# A nanobody against UDP-4-amino-4,6-dideoxy-N-acetyl-beta-L-altrosamine N-acetyltransferase

The surface in question on this N-acetyltransferase spans helices, strands and their connecting loops, mixing aromatic, polar and charged side chains. All structures and outcomes here are computed, and no affinity has been measured.

Target sequence: MFEFKLMTADDLPQVLKWRTSKVVTQFMFTDIEADLHAQQQWFKRTKQDTSCCYWLIYYQEKAIGVLSINDIDVNHQSCSWGFYIGDENVRNLGGLIPPYFYNFVFSQTIIETITAEVMEHNQQVKKLHKLHGYQFIETLSQHVCKVEHYFDVDVFKLTKTAWLTKKRFAKFEASFERDVKLNVVLNTEIEKST

Starting nanobody: EVQLQASGGGLVQAGGSLRLSCAASRSLDSFYRAGWYRQAPGKQRELVASITSGGTTNYPDSVKGRFAISRDNAENTVYLQMNSLKPEDTAVYYCNTVDFMDRQFWGQGTQVTVSS

Predicted structure:
Amino acid sequence: MFEFKLMTADDLPQVLKWRTSKVVTQFMFTDIEADLHAQQQWFKRTKQDTSCCYWLIYYQEKAIGVLSINDIDVNHQSCSWGFYIGDENVRNLGGLIPPYFYNFVFSQTIIETITAEVMEHNQQVKKLHKLHGYQFIETLSQHVCKVEHYFDVDVFKLTKTAWLTKKRFAKFEASFERDVKLNVVLNTEIEKST
Amino acid sequence: EVQLQASGGGLVQAGGSLRLSCAASRSLDSFYRAGWYRQAPGKQRELVASITSGGTTNYPDSVKGRFAISRDNAENTVYLQMNSLKPEDTAVYYCNTVDFMDRQFWGQGTQVTVSS
């Protein structure tokens, strides 16, 4: 059973340990230093930022990773997102996470479009995005620098309409703990000029 | 969305100095790292300087001792002080930030031209 609980300051040592581990960094665009003070300052800022929210991924009552919604744009009804699994014993569960997030976003928010960025060479993630109904949009040249090597990044877009045709994923429902700042933003629909 | 505005480029004689600025639309505390990269014609983009939110800096040997990166959290600005400039430093300079969820952001380039 998956649950998504809001990240708290008490979670930050575990989150930093995951984010700096080889298991996680090999799949991330960047490597970071182990600096808890910097992460605490980052977290403090995110609590005031209405364009983002961070959850811990819980599986069978154990925290296993981090999930975020980012770049919330109420006017365009769009966002981006990402996640990682820090617990290497359950890393194979990563493929199950996206449908829970898409169902939450498209059923409980005003968001109509999710944007995702994927390193060009990451064929496994691209195959999963195709399965979920993403449309390829463009390649951003030399967008990511990691270990002094530059990678192109492919940009993908998933619409609510495309996702809802995927009936086989409808059962992927889980609790996402609501942040008060997000309830105001995500429950508000911007009336388009009719 | 994060916007980065790079400025301060220009034409300078060899041995001269320039200071580049990168203003961020979001607090620098939102990023664990900021940096400057450059790309000369026909070359790959290369790191010139980086600074973490904790203040740790990194420089390649080609600029070490000549360039200094710093940040000003009150102004949400990252600086690159370039001293003892050489013609080989001629390039377009780009600022970059990285957040804690592995997203990277780039500013538009600013041209630095060092005449011999």

Numbering is sequential along each chain, without antibody conventions. Each step mutates the working design, the best binder so far, and is compared with it.

## The three binding loops

Step 1. What do Gly54Ser in CDR2 and Gln104Lys in CDR3 do to the starting nanobody?

Prediction: They are expected to help greatly, and both enter the working design. The start has no reliable placement on the target. Now Ser54 hydrogen-bonds to target Glu33, while Lys104 rests against target Phe29, forms a salt bridge with Glu117 and hydrogen-bonds to His143. Their separate contributions are unknown.

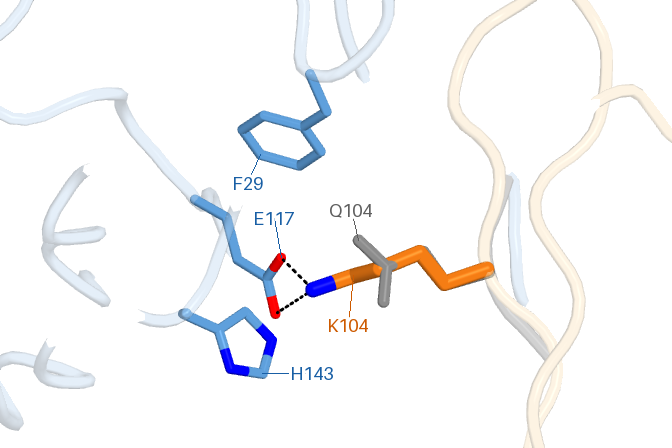
Gln104Lys beside target Phe29, Glu117 and His143, with the old side chain gray, the new one orange and target residues blue. Each close-up shows one of several predicted models, with close polar atoms joined by dashes; only those that persist from model to model count as bonds in the text.

Step 2. How do Asn58Ser in CDR2 and Asp102Glu and Phe105Leu in CDR3 fare?

Prediction: They are expected to hurt badly, leaving the placement uncertain. Asn58 normally touches target Cys145, and Phe105 target Arg45. Asp102 pairs with target Arg19 and hydrogen-bonds to the Phe29 and Thr30 backbone. Glutamate keeps the charge but may be too long for that arrangement.

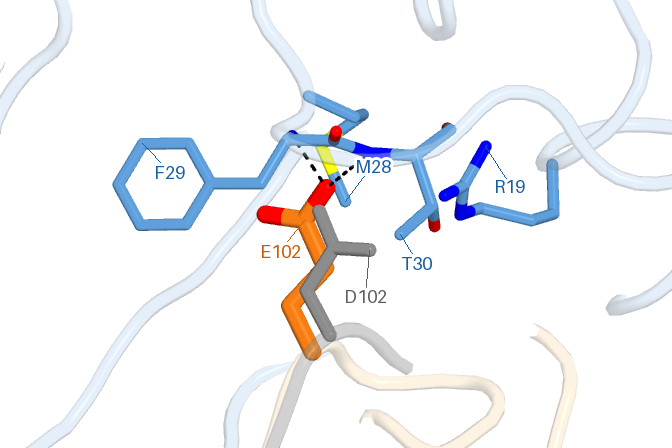
Asp102Glu near target Arg19, Met28, Phe29 and Thr30.

Step 3. What about Tyr32Lys in CDR1, with Ser54Lys and Lys104Arg?

Prediction: This set is expected to hurt greatly, and no dependable complex emerges. It replaces the tyrosine lying along target Thr30 to Glu33, the serine bonded to target Glu33 and the lysine paired with target Glu117. Added positive charge near acidic residues does not guarantee a fit.

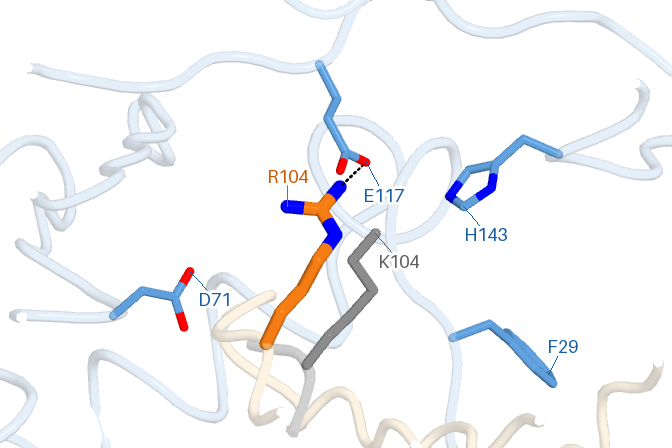
Lys104Arg near target Phe29, Glu117 and His143.

Step 4. Can the binder take Phe31Pro, Ser53Tyr and Lys104Asp?

Prediction: They are expected to hurt severely, with no clear binding position. Proline replaces a CDR1 ring resting on target Arg45, and tyrosine adds bulk where serine grazes target Glu33. Aspartate reverses the charge facing target Glu117, so repulsion is one plausible cause.

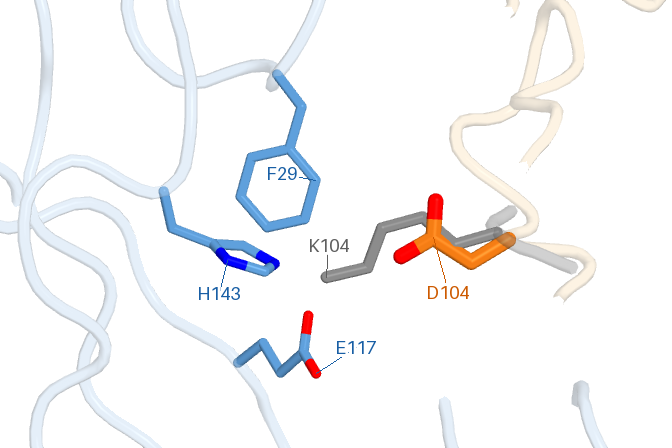
Lys104Asp laid onto the earlier pose, beside target Phe29, Glu117 and His143.

Step 5. What follows from Phe31Glu, Asp102Ile and Arg103His?

Prediction: Together they are expected to hurt greatly, again leaving the pose unresolved. Besides removing the ring on target Arg45, they take away the charge paired with target Arg19 and the arginine bridging target Asp49 and Asp71. Isoleucine and the shorter, mostly neutral histidine seem poor substitutes for those charges.

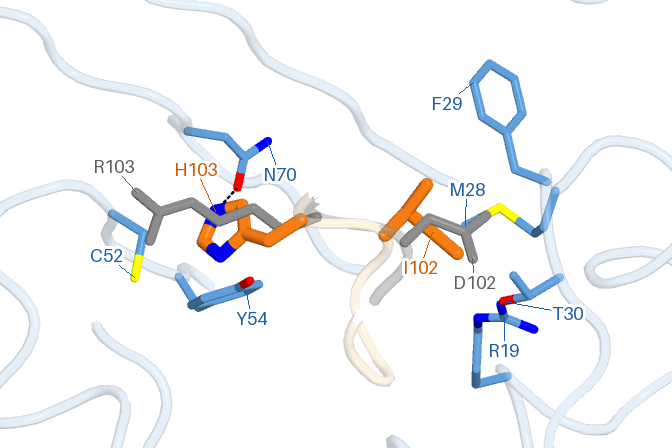
Asp102Ile and Arg103His near target Arg19, Thr30, Tyr54 and Asn70.

## Contacts around the target's loops and helices

Step 6. What does Val98Tyr do at the base of CDR3?

Prediction: It is expected to help, and it joins the working design. Valine touches only target Thr30, whereas tyrosine also reaches Phe29. The larger ring probably covers this loop more fully.

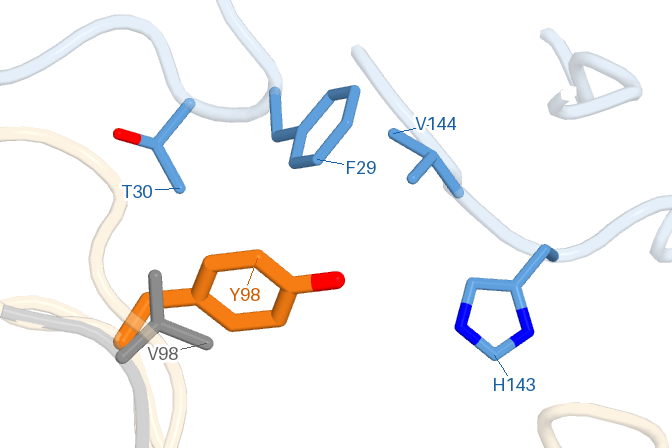
Val98Tyr near target Phe29, Thr30 and His143.

Step 7. Does Tyr32Leu matter in CDR1?

Prediction: It is expected to make little difference and is not kept. Tyrosine lies against target Thr30, Asp31 and Ile32 and hydrogen-bonds to the Asp31 backbone, while leucine makes no lasting contact. Those interactions seem dispensable, or are offset as binder Phe100 gains contact with target Gln39.

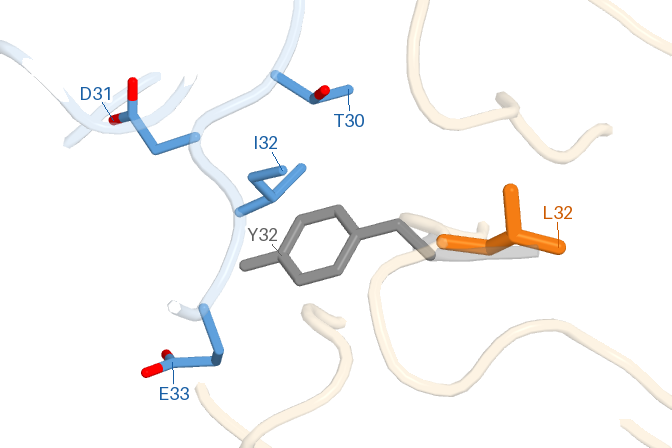
Tyr32Leu beside target Thr30, Asp31 and Ile32.

Step 8. How does Ser30Asp in CDR1 fare with Asn58Arg?

Prediction: The pair is expected to hurt. Asp30 turns serine's hydrogen bond with target Arg45 into a salt bridge, but binder Val2, Arg26 and Phe31 lose their packing there. Arg58 also gives up the contact with target Cys145. The lost packing may outweigh the new charge pairing.

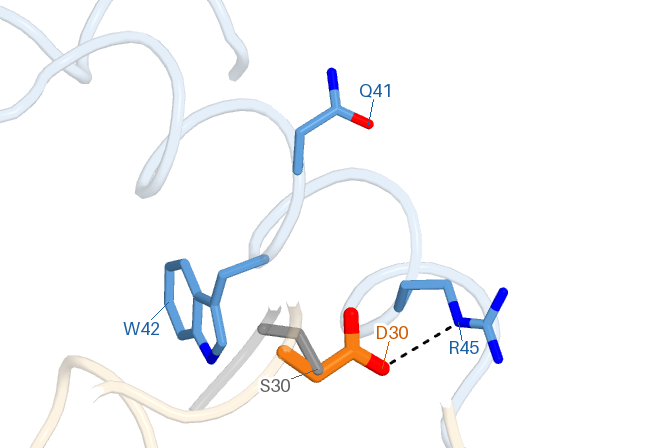
Ser30Asp near target Gln41, Trp42 and Arg45.

Step 9. What is the effect of Arg103Lys alone?

Prediction: It is expected to hurt. Arginine forms salt bridges with target Asp49 and Asp71, touches Asn70 and hydrogen-bonds to Ser51. Lysine keeps only the Ser51 bond, suggesting that arginine's broad guanidinium group spans this site in a way a single amine cannot.

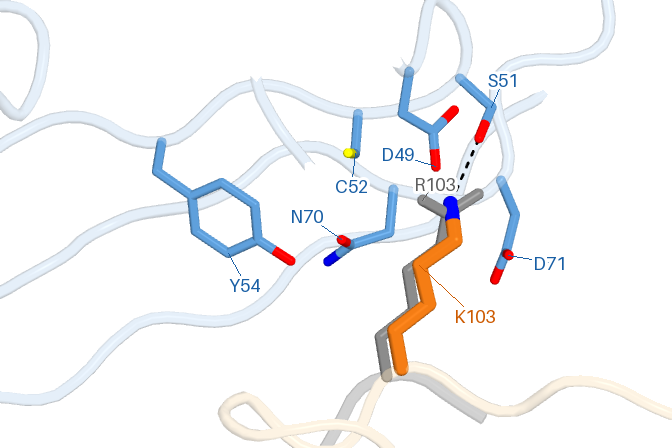
Arg103Lys among target Asp49, Ser51, Asn70 and Asp71.

Step 10. And Lys104Leu alone?

Prediction: This mutation is expected to hurt greatly, and the binder's placement becomes unreliable. Leucine can supply neither the salt bridge to target Glu117 nor the hydrogen bond to His143, which suggests that lysine's charged tip helps anchor CDR3.

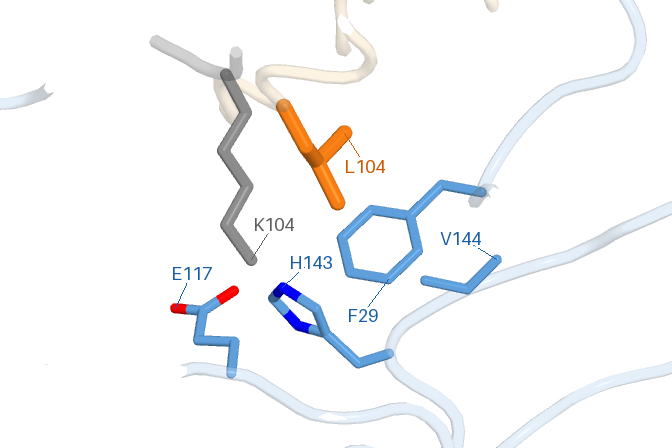
Lys104Leu near target Phe29, Glu117 and His143.

## The aromatic patch and its surroundings

Step 11. What comes of Asn58His with Met101Glu in CDR3?

Prediction: They are expected to help, and both are carried forward. His58 keeps the contact with target Cys145, adds Glu148 and hydrogen-bonds to Tyr150. Glu101 loses methionine's contacts with target Val15 and Arg19 but stays against Trp42, Tyr54 and Tyr84, gaining a hydrogen bond to Tyr84. Either mutation could account for the gain.

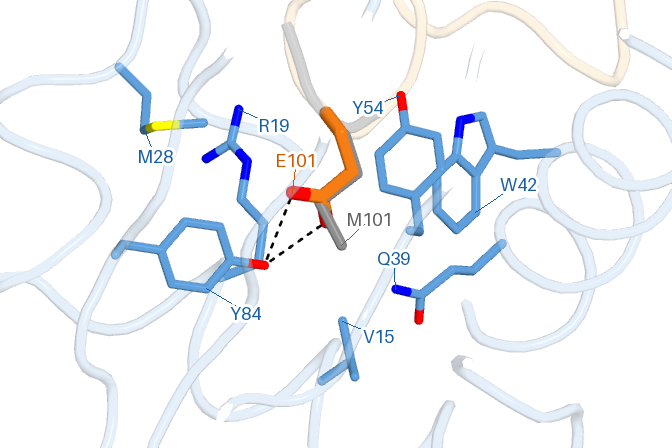
Met101Glu near target Arg19, Trp42, Tyr54 and Tyr84.

Step 12. What if Arg33Asp in CDR1 accompanies Glu101Met and Lys104Leu?

Prediction: The combination is expected to hurt badly. Binder position 33 trades a hydrogen bond to the target Cys145 backbone for contact with target Thr30, and Met101 loses the bond to target Tyr84. Leu104 only brushes target His143 and forfeits the Glu117 salt bridge, making it a likely contributor given step 10.

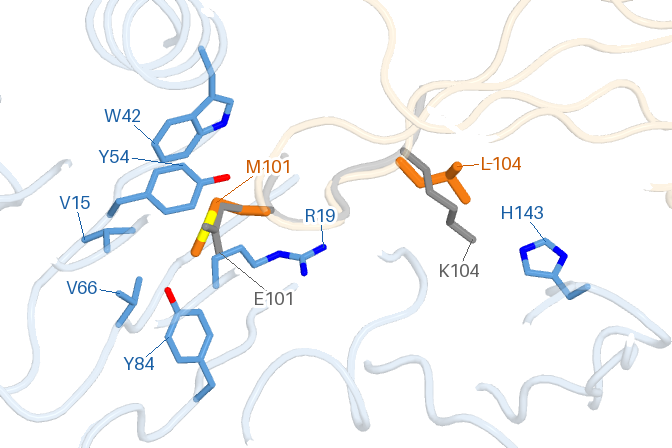
Glu101Met and Lys104Leu near target Trp42, Tyr54, Tyr84 and His143.

Step 13. How do Ser30Gly, Arg33Asn and Glu101Asn work together?

Prediction: They are expected to help, and all enter the working design. Gly30 hydrogen-bonds to target Arg45 through its backbone, and neighboring Asp29 gains bonds to target His37 and Arg45. Asn33 leaves target Cys145 for Thr30. Asn101 gives up target Trp42 and Tyr84, keeps Tyr54 and hydrogen-bonds to Ser68. Glycine may let CDR1 settle better, though no mutation is isolated.

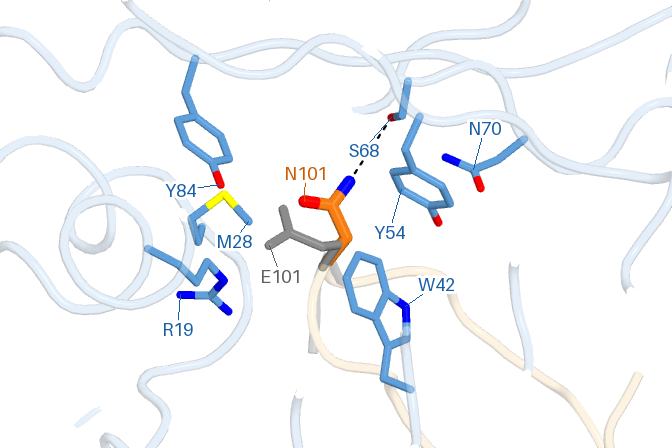
Glu101Asn near target Trp42, Tyr54, Ser68 and Tyr84.

Step 14. What happens with Tyr98His and Asn101Trp?

Prediction: They are expected to hurt greatly. His98 still touches target Phe29 and Thr30, and Trp101 keeps asparagine's contacts while adding target Trp42, Val66 and Tyr84. However, binder Phe100 loses target Val15 and its backbone bond to Arg19. The bulky indole may displace its neighbor.

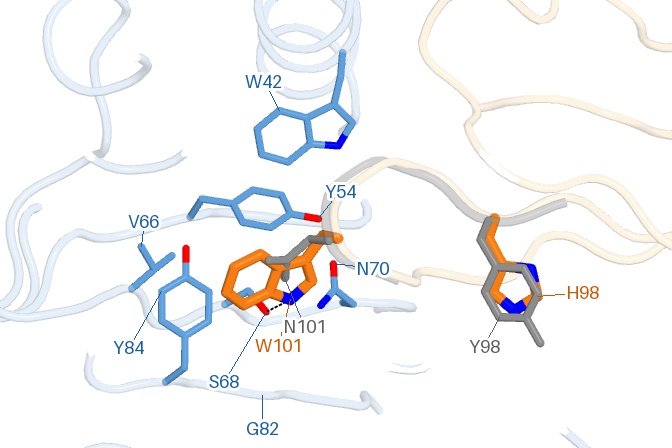
Asn101Trp and Tyr98His, with target Trp42, Tyr54, Ser68 and Tyr84.

## CDR1 and CDR3 together

Step 15. Where do Arg26Lys in CDR1 and Tyr98Gly lead?

Prediction: These mutations are expected to hurt severely. Lys26 loses arginine's packing on target Arg45, and Gly98 has no side chain to cover target Phe29 and Thr30. That loss fits the benefit of tyrosine in step 6, although both mutations may contribute.

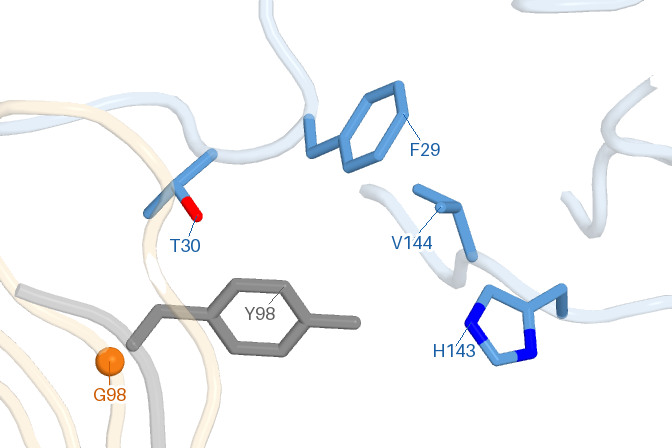
Tyr98Gly near target Phe29 and Thr30.

Step 16. What about Gly30Ser with Asp99Thr in CDR3?

Prediction: The pair is expected to hurt greatly. Thr99 still touches target Trp42 but lacks aspartate's hydrogen bond to it. Ser30 only skims the same helix, and the backbone bonds from binder positions 29 and 30 to target Arg45 disappear. A new salt bridge from binder Asp29 to that arginine apparently cannot compensate.

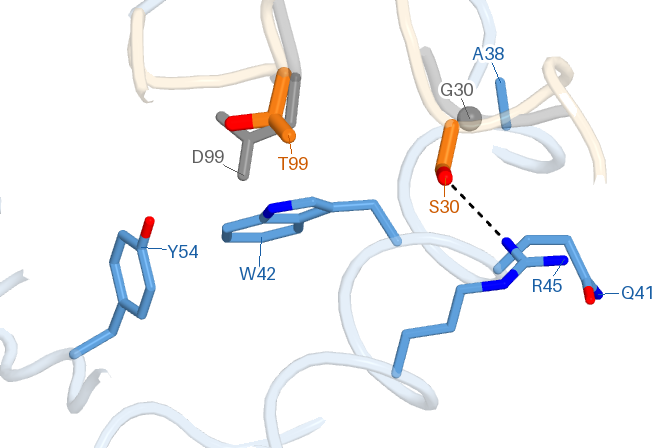
Gly30Ser and Asp99Thr near target Gln41, Trp42 and Arg45.

Step 17. How do Phe31Gly, His58Tyr and Asn101Met fare?

Prediction: They are expected to hurt. Tyr58 adds contact with target Val147, and Met101 exchanges the target Ser68 bond for wider aromatic packing. Gly31 loses the ring's contact with target Arg45, and CDR1's backbone bonds there vanish too, which may outweigh the added packing.

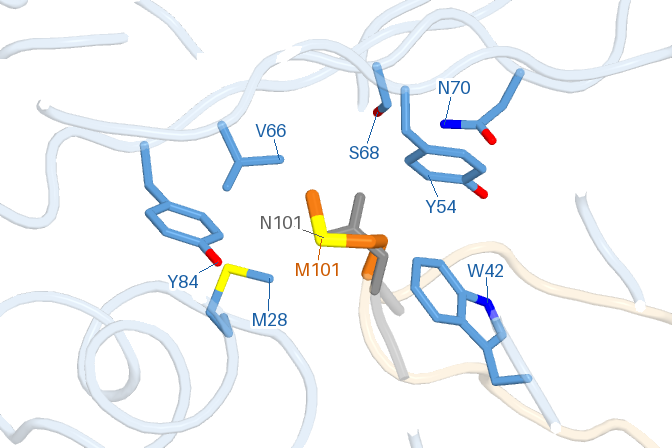
Asn101Met near target Trp42, Tyr54, Ser68 and Tyr84.

## What this target wants from a binder

The best design comes from step 13 and carries Ser30Gly, Arg33Asn, Gly54Ser, Asn58His, Val98Tyr, Met101Asn and Gln104Lys. Its modelled interface is confident, and its predicted binding is far better than the start's.

Final sequence: EVQLQASGGGLVQAGGSLRLSCAASRSLDGFYNAGWYRQAPGKQRELVASITSSGTTHYPDSVKGRFAISRDNAENTVYLQMNSLKPEDTAVYYCNTYDFNDRKFWGQGTQVTVSS

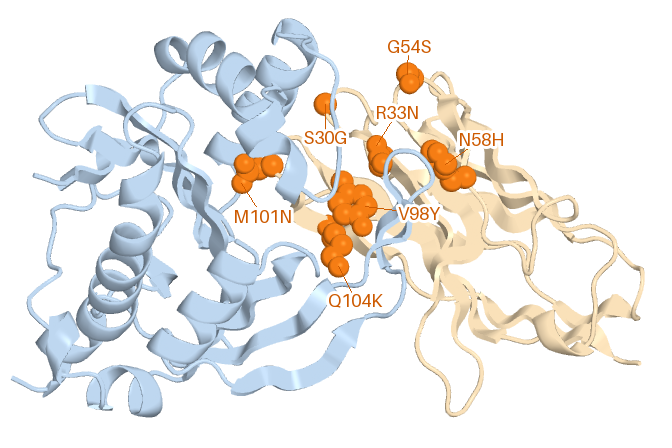
The final complex, with the target pale blue, the binder pale orange and side chains that differ from the start as orange spheres.

The predictions favor an interface centered on CDR3. Single mutations give the clearest support for an aromatic Tyr98 over target Phe29 and Thr30, Arg103 between target Asp49 and Asp71, and Lys104 facing target Glu117 and His143.

With less direct evidence, they favor short acidic side chains at binder positions 99 and 102, facing target Trp42 and Arg19 respectively, and a modest polar residue at 101. Binder Phe100, never mutated, lies against the target's helices. At the edges, they favor flexible Gly30 and aromatic Phe31 beside target Arg45, and His58 near target Cys145.

They disfavor stripping charge from binder positions 102 to 104, assuming that like-charged residues are interchangeable, and adding bulk or salt bridges at the expense of neighboring contacts.